Mutating a nanobody against an oyster cartilage matrix protein-like target

The target, a cartilage matrix protein-like sequence from Ostreidae (possibly a single domain): MMTWRPVFGLLVCVCHLAVSHGNDIQNKQCSHPMDIVFVLDGSESVTHQNFNKVKKFTTDIVDQFNIGFKDVRIGVIEFSTFIGTVIELGQVNNPSLLNFLISNISMSNVGTGTHKALKRMRDMFRERGRPEVPYIAVVITDGLSVSPYLTKEEARRVHQAGVVVFAVGIEGDKTFQTELEYISSSKDQALRVSDFDALPVNLSLSICSIAAPSSTPSTTVLTSSIIPDRIEN

The starting nanobody: EVQLLESGGGLVQPGGSLRLSCAASGRTGSIVLMAWFRQAPGKERELVSEILPNGTTKYADSVKGRFTISRDNSKNTLYLQMNSLKPEDTAVYYCNANTWDEGEYVEYWGQGTLVTVSS

Folding the sequences together gives this model.
Amino acid sequence: MMTWRPVFGLLVCVCHLAVSHGNDIQNKQCSHPMDIVFVLDGSESVTHQNFNKVKKFTTDIVDQFNIGFKDVRIGVIEFSTFIGTVIELGQVNNPSLLNFLISNISMSNVGTGTHKALKRMRDMFRERGRPEVPYIAVVITDGLSVSPYLTKEEARRVHQAGVVVFAVGIEGDKTFQTELEYISSSKDQALRVSDFDALPVNLSLSICSIAAPSSTPSTTVLTSSIIPDRIEN
Amino acid sequence: EVQLLESGGGLVQPGGSLRLSCAASGRTGSIVLMAWFRQAPGKERELVSEILPNGTTKYADSVKGRFTISRDNSKNTLYLQMNSLKPEDTAVYYCNANTWDEGEYVEYWGQGTLVTVSS
Repeated sequence: MMTWRPVFGLLVCVCHLAVSHGNDIQNKQCSHPMDIVFVLDGSESVTHQNFNKVKKFTTDIVDQFNIGFKDVRIGVIEFSTFIGTVIELGQVNNPSLLNFLISNISMSNVGTGTHKALKRMRDMFRERGRPEVPYIAVVITDGLSVSPYLTKEEARRVHQAGVVVFAVGIEGDKTFQTELEYISSSKDQALRVSDFDALPVNLSLSICSIAAPSSTPSTTVLTSSIIPDRIEN
Repeated sequence: EVQLLESGGGLVQPGGSLRLSCAASGRTGSIVLMAWFRQAPGKERELVSEILPNGTTKYADSVKGRFTISRDNSKNTLYLQMNSLKPEDTAVYYCNANTWDEGEYVEYWGQGTLVTVSS
């Protein structure tokens, strides 16, 4: 029972609980239930070499999670001018098959219709998302969308739908930080990749912490008097 | 579409061996996963083993070290070598294939073959 005992010291203790979840991820797969959709930029500006790195980055992240019908569910959208390959959220619950399919996604290799991909991802959560789990999107792009205004507007709609968005920038001369910051839920979630080897683990830790059980119900939701309403659990 | 035909089931003594075969026919080029499942009477169907096109395999803990899955791509045939058989291996064994073709994911099942391990 997390009780009301000395408020300031306890707040520091709550921060330590977040660190302990990080240790679990380092040695074991994250198994907190959540829905994750990867949005992969397959436009010509990304290049084939970088798109292969994007696919490996994606499978490295997937490997950090316990994939399953009741655990972590994955969706994947590849896009360029239009939506390309789609693996629907929860469609593939076999982790080995999922990674095989991701590794074999073809690069559509035309324009960068980021706003269409963001809308398709938002629609995927609306149509297939589990209502009781967090929604996370990982958007991997060089930030060179054909319509920055539409990208910004659709990102806003994604955020308003409650999706936590990490924007991962593909390193290169053409990477545009401004669009990454439009797409992400916060500036701290607009990431640039200088080393693909380290980032999958760190990003996976950040994602897993979003789904970590809260130490308390929302602040003092006191629709009840001295006995808080526990029925909601 | 894909059709799967199992063979090789039968009666065997504990400690014995059997080799199951599953011949795949039809549009087999889209197969991205083949697997063996089994179902004992009154129990749920469970995964026994699976194999990906790149040769990656996975086994249920209860059969590791005793069973070997393999695939002959030239014959579109899946095999399960079952060694050191135990009475608890008694079940109907089902061949399973999953196809991925231009974003369409389809699962196919064989009719099953009975394996009985009994003294």

Numbering runs sequentially along each chain, without an antibody scheme. All structures and binding effects here were computed rather than measured, and may be mistaken.

The site on the target combined helical residues (Ser96, Leu97, Phe100, Leu101), a strand residue (Ile87) and loop residues (Gln91, Asn94). From the binder's CDR1, Val32 lay against target Leu97 and Phe100, and Leu33 against Leu97. In CDR2, Glu50 hydrogen-bonded to target Asn94, Leu52 covered Ser96, Leu97 and Phe100, and Pro53 met Phe100. In CDR3, Trp100 rested on target Ile87, Gln91 and Leu101, and Tyr105 on Gln91 and Leu97. Each round mutated the incumbent, the best binder so far.

Round 1. With L33W and P53I in place, the incumbent was predicted to be by far the better binder. Leu33 and Pro53 had touched target Leu97 and Phe100, but the variant could not be placed reliably. An indole may have crowded the helix, or losing proline may have loosened CDR2; the pairing left this open.

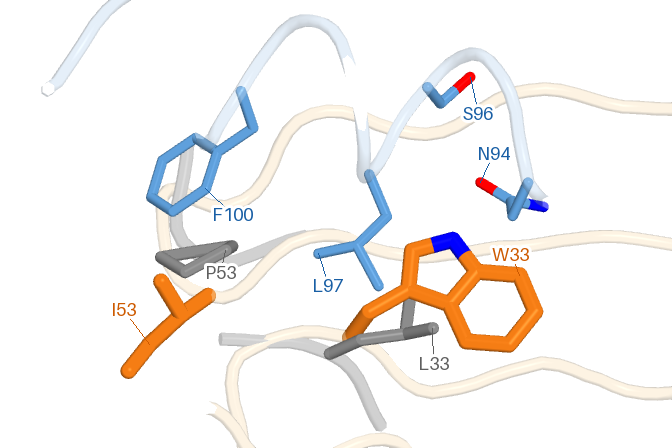
L33W and P53I, with old side chains in gray, new ones in orange, and target Asn94, Ser96, Leu97 and Phe100 in blue. Throughout, dashed lines are the polar contacts of just the one model drawn; the description keeps to bonds found in a majority of the models.

Round 2. Variant E50S behaved in the prediction as a severely compromised binder. Glu50 had hydrogen-bonded to target Asn94, and with serine no dependable binding mode emerged. Serine was probably too short to span that gap, and it lacked the carboxylate's charge.

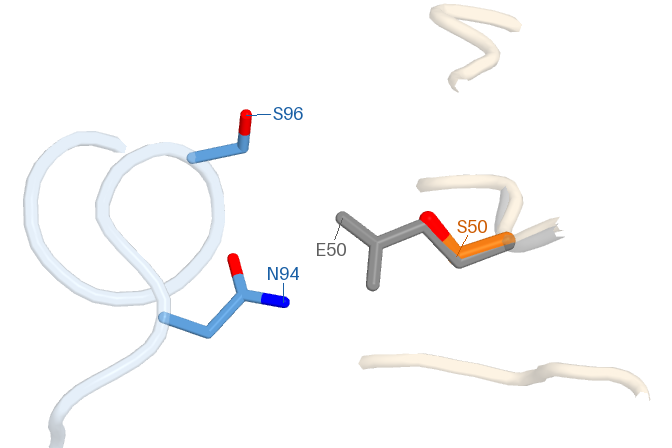
E50S laid onto the earlier design's pose, near target Asn94 and Ser96.

Round 3. When V106S was introduced, the modelled complex was tighter, and the variant became the incumbent. Neither valine nor serine at this CDR3 position held a lasting contact with the target, so the interface did not explain the gain. An effect on the loop's conformation was one possibility.

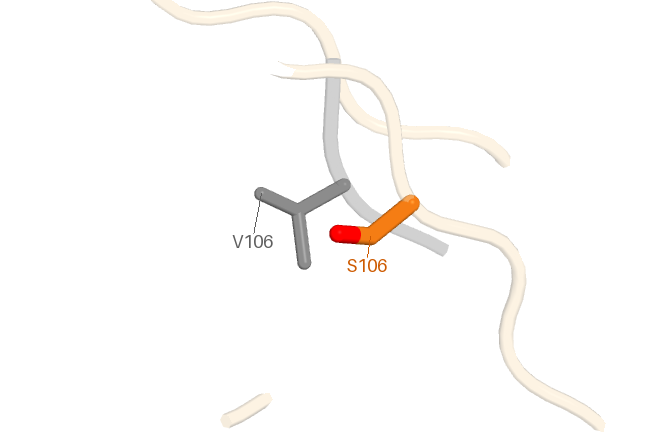
V106S, with no target residue close enough to be drawn.

Round 4. For L33M with P53F, predicted binding was about steady, and the incumbent stayed. Met33 kept the contact with target Leu97 and also reached Asn94, while Phe53 lay on target Phe100 as proline had. A flexible, leucine-sized chain seemed to fit at 33, and proline appeared dispensable at 53, though opposing effects could have cancelled.

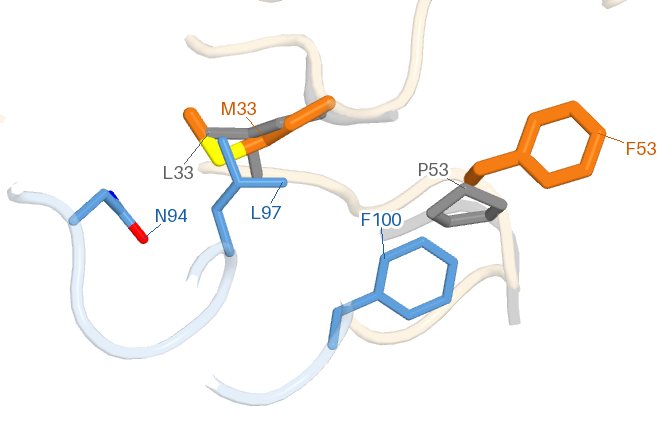
L33M and P53F beside target Asn94, Leu97 and Phe100.

Round 5. According to the prediction, W100F made the binder far worse at holding the target. Trp100 had bridged target Ile87, Gln91 and Leu101, whereas the phenylalanine variant found no convincing placement. Aromatic character alone seemed insufficient, perhaps because a single ring could not stretch from strand to helix.

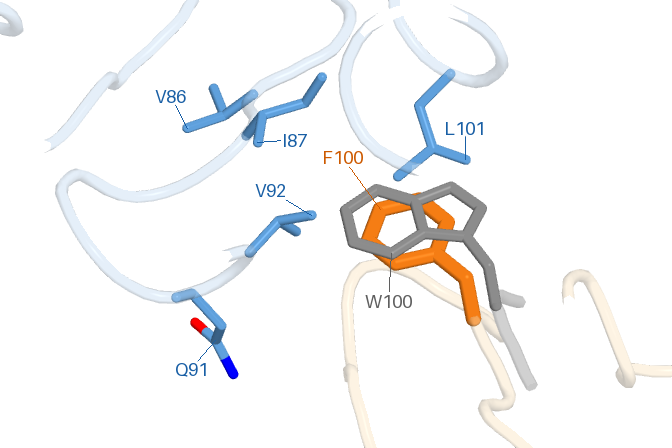
W100F among target Val86, Ile87, Gln91, Val92 and Leu101.

Round 6. Against L33G, the incumbent was expected to be much the stronger binder. Glycine removed the side chain that had met target Leu97, and the docking became uncertain. It probably left a hydrophobic gap and made CDR1 more flexible.

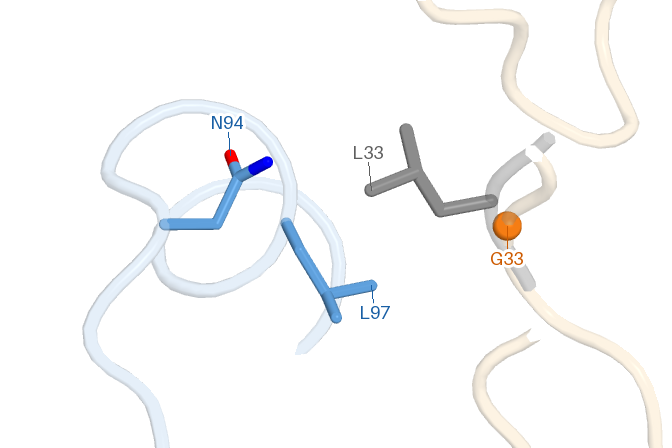
L33G near target Asn94 and Leu97.

Round 7. The variant carrying V32I and K58S was modelled as a poorer binder. Ile32 retained valine's contacts with target Leu97 and Phe100. In CDR2, Ser58 gave up lysine's glancing contact with target Ser96, and binder Leu52 lost Ser96 as well. That edge of the interface may have loosened, but neither mutation could be blamed alone.

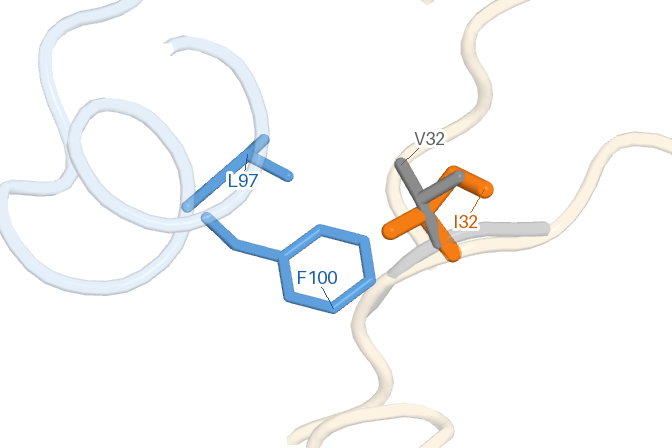
V32I near target Leu97 and Phe100, with the old binder laid onto the new pose.

Round 8. When K58F was introduced, the computed complex was far weaker. Lys58 had only grazed target Ser96, and Phe58 made no persistent contact. So small a difference hardly explained the loss, although both replacements at 58 were consistent with a role for lysine's charge or long polar reach.

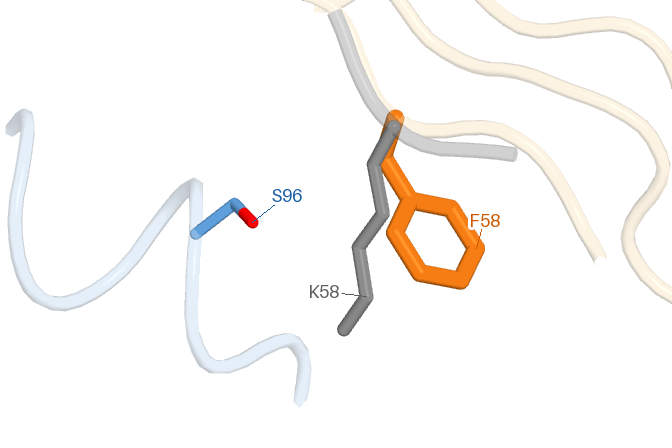
K58F beside target Ser96.

Round 9. For V32L with N98W, predicted binding was higher, and both were carried forward. In CDR3, Asn98 had touched only target Leu97, while Trp98 also spread over Val92, Asn93 and Asn94. Leu32 kept target Leu97 but lost Phe100. The binder shifted, its Trp100 leaving target Ile87, Gln91 and Leu101 as its Tyr105 picked up Leu101. Broader coverage of the target loop may have outweighed those losses, but the two mutations' contributions were not separated.

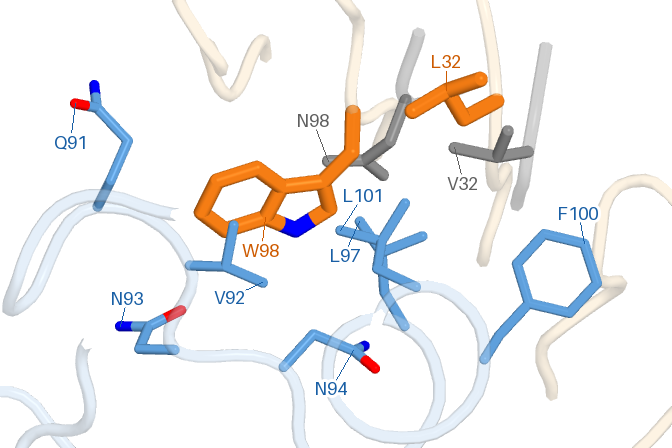
N98W and V32L with target Gln91, Val92, Asn93, Asn94, Leu97, Phe100 and Leu101.

Round 10. The prediction was that L32R left the binder much less able to hold the target. Leu32 had rested on target Leu97, and with arginine the complex had no well-defined arrangement. Burying a charge against that hydrophobic surface was the likely cost.

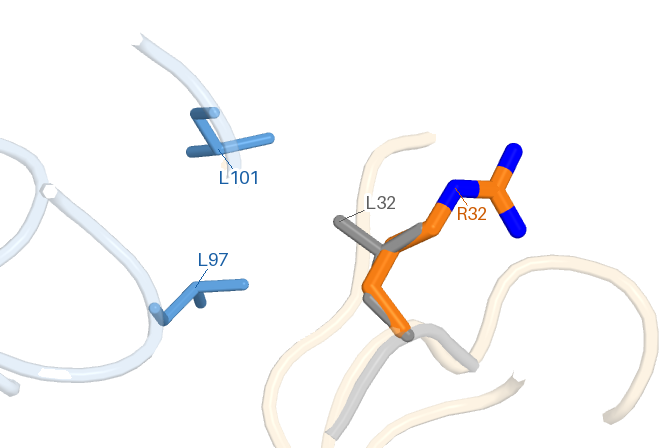
L32R laid onto the earlier design's pose, near target Leu97 and Leu101.

Round 11. With E104Y, the incumbent was roughly matched in predicted binding and kept its place. Glutamate and tyrosine alike only brushed target Gln91. This CDR3 position seemed too peripheral for the exchange of a charge for a ring to matter.

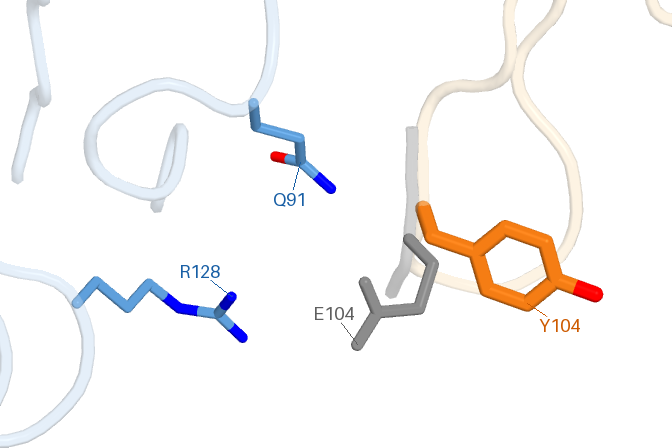
E104Y with target Gln91 and Arg128.

Round 12. Variant L52K came out of the calculation as a badly impaired binder. Leu52 had lain against target Ser96 and Phe100, and the lysine variant could not be docked with any certainty. Its ammonium group was presumably costly to desolvate where a branched hydrocarbon had fitted against the helix.

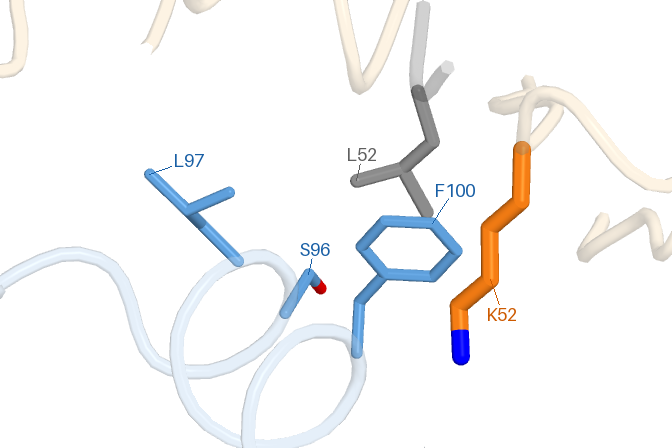
L52K facing target Ser96, Leu97 and Phe100.

Round 13. Once L33S was introduced, the predicted complex was much weaker. Leu33 by then touched both target Asn94 and Leu97, and serine left the binding mode unresolved. As with glycine, the side chain probably offered too little nonpolar surface to cover Leu97.

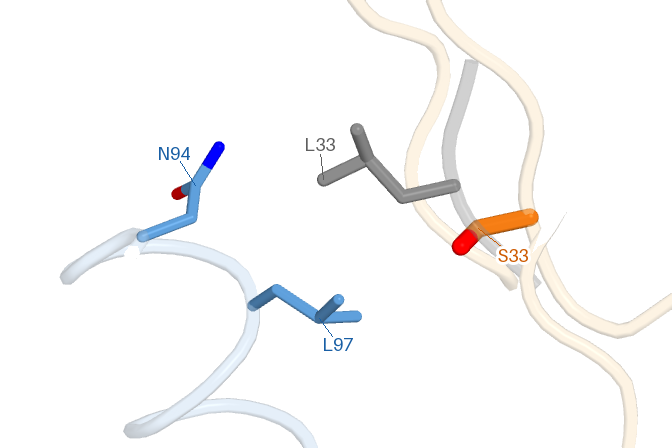
L33S beside target Asn94 and Leu97.

Round 14. For W98Q, computed binding was higher, giving a new incumbent. Gln98 kept target Leu97 but gave up Val92, Asn93 and Asn94. Binder Trp100 regained target Ile87 and Gln91, and Leu32 reached target Phe100, while Tyr105 lost Leu101. The slimmer side chain may have let its neighbours seat more fully, which suggested that wide coverage by one residue mattered less than the overall fit.

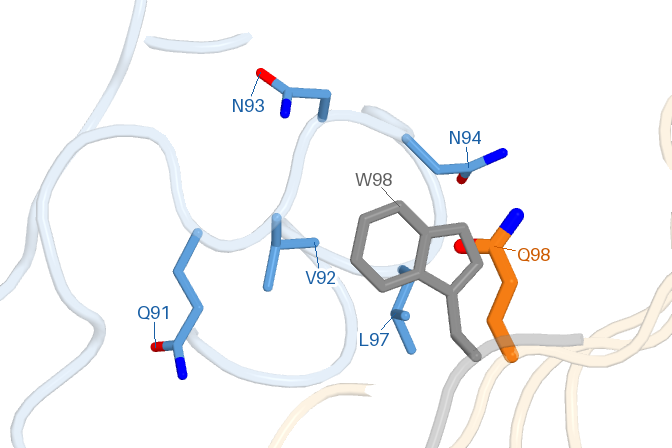
W98Q with target Gln91, Val92, Asn93, Asn94 and Leu97.

Round 15. According to the prediction, W100S greatly weakened the binder's hold. Trp100 had covered target Ile87, Gln91, Val92 and Leu101, whereas Ser100 made no lasting contact. Binder Leu32 and Leu52 also lost target Phe100, and Tyr105 traded Leu97 for Leu101. A new hydrogen bond from Lys58 to target Ser96 and a contact from Gln98 to target Asn94 did not compensate. As in round 5, the indole appeared to steady the wider interface.

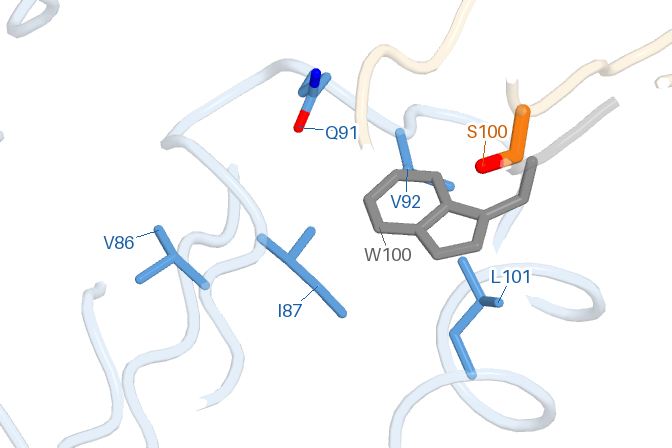
W100S among target Val86, Ile87, Gln91, Val92 and Leu101.

The best design came from round 14. It carried V32L, N98Q and V106S and was predicted to bind far better than the starting nanobody, with a confidently modelled interface.

Its sequence: EVQLLESGGGLVQPGGSLRLSCAASGRTGSILLMAWFRQAPGKERELVSEILPNGTTKYADSVKGRFTISRDNSKNTLYLQMNSLKPEDTAVYYCNAQTWDEGEYSEYWGQGTLVTVSS

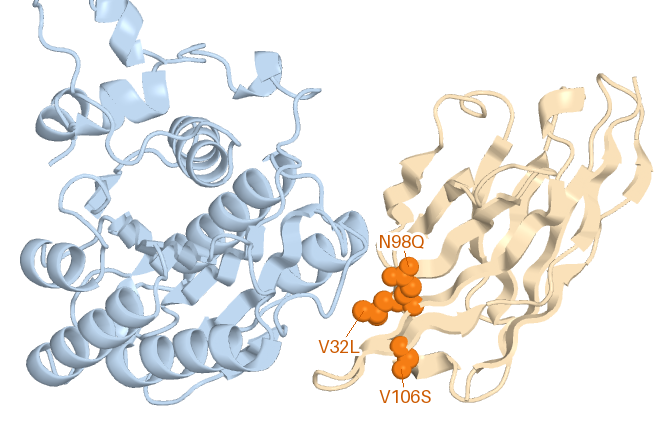
The whole final complex, with the target in pale blue, the binder in pale orange, and side chains that differ from the start as orange spheres.

The predictions favored a binder that surrounded target Leu97 and Phe100 with medium-sized hydrophobic side chains, here leucines at 32, 33 and 52, supported by Pro53 and Asn54 on Phe100. They favored tryptophan at binder position 100, spanning target Ile87, Gln91, Val92 and Leu101, with Tyr105 alongside, and glutamine over tryptophan at 98. Polar contacts completed the site: binder Glu50 hydrogen-bonded to target Asn94 and Ser96, and the backbone of binder Gly103 to target Gln91. Lysine at 58 and serine at 106 were preferred for reasons the contacts left unclear, while 104 tolerated tyrosine. The changes to avoid, on these predictions, were a positive charge at 32 or 52, a tiny residue at 33, a short side chain at 50, phenylalanine at 58, and a smaller replacement for Trp100.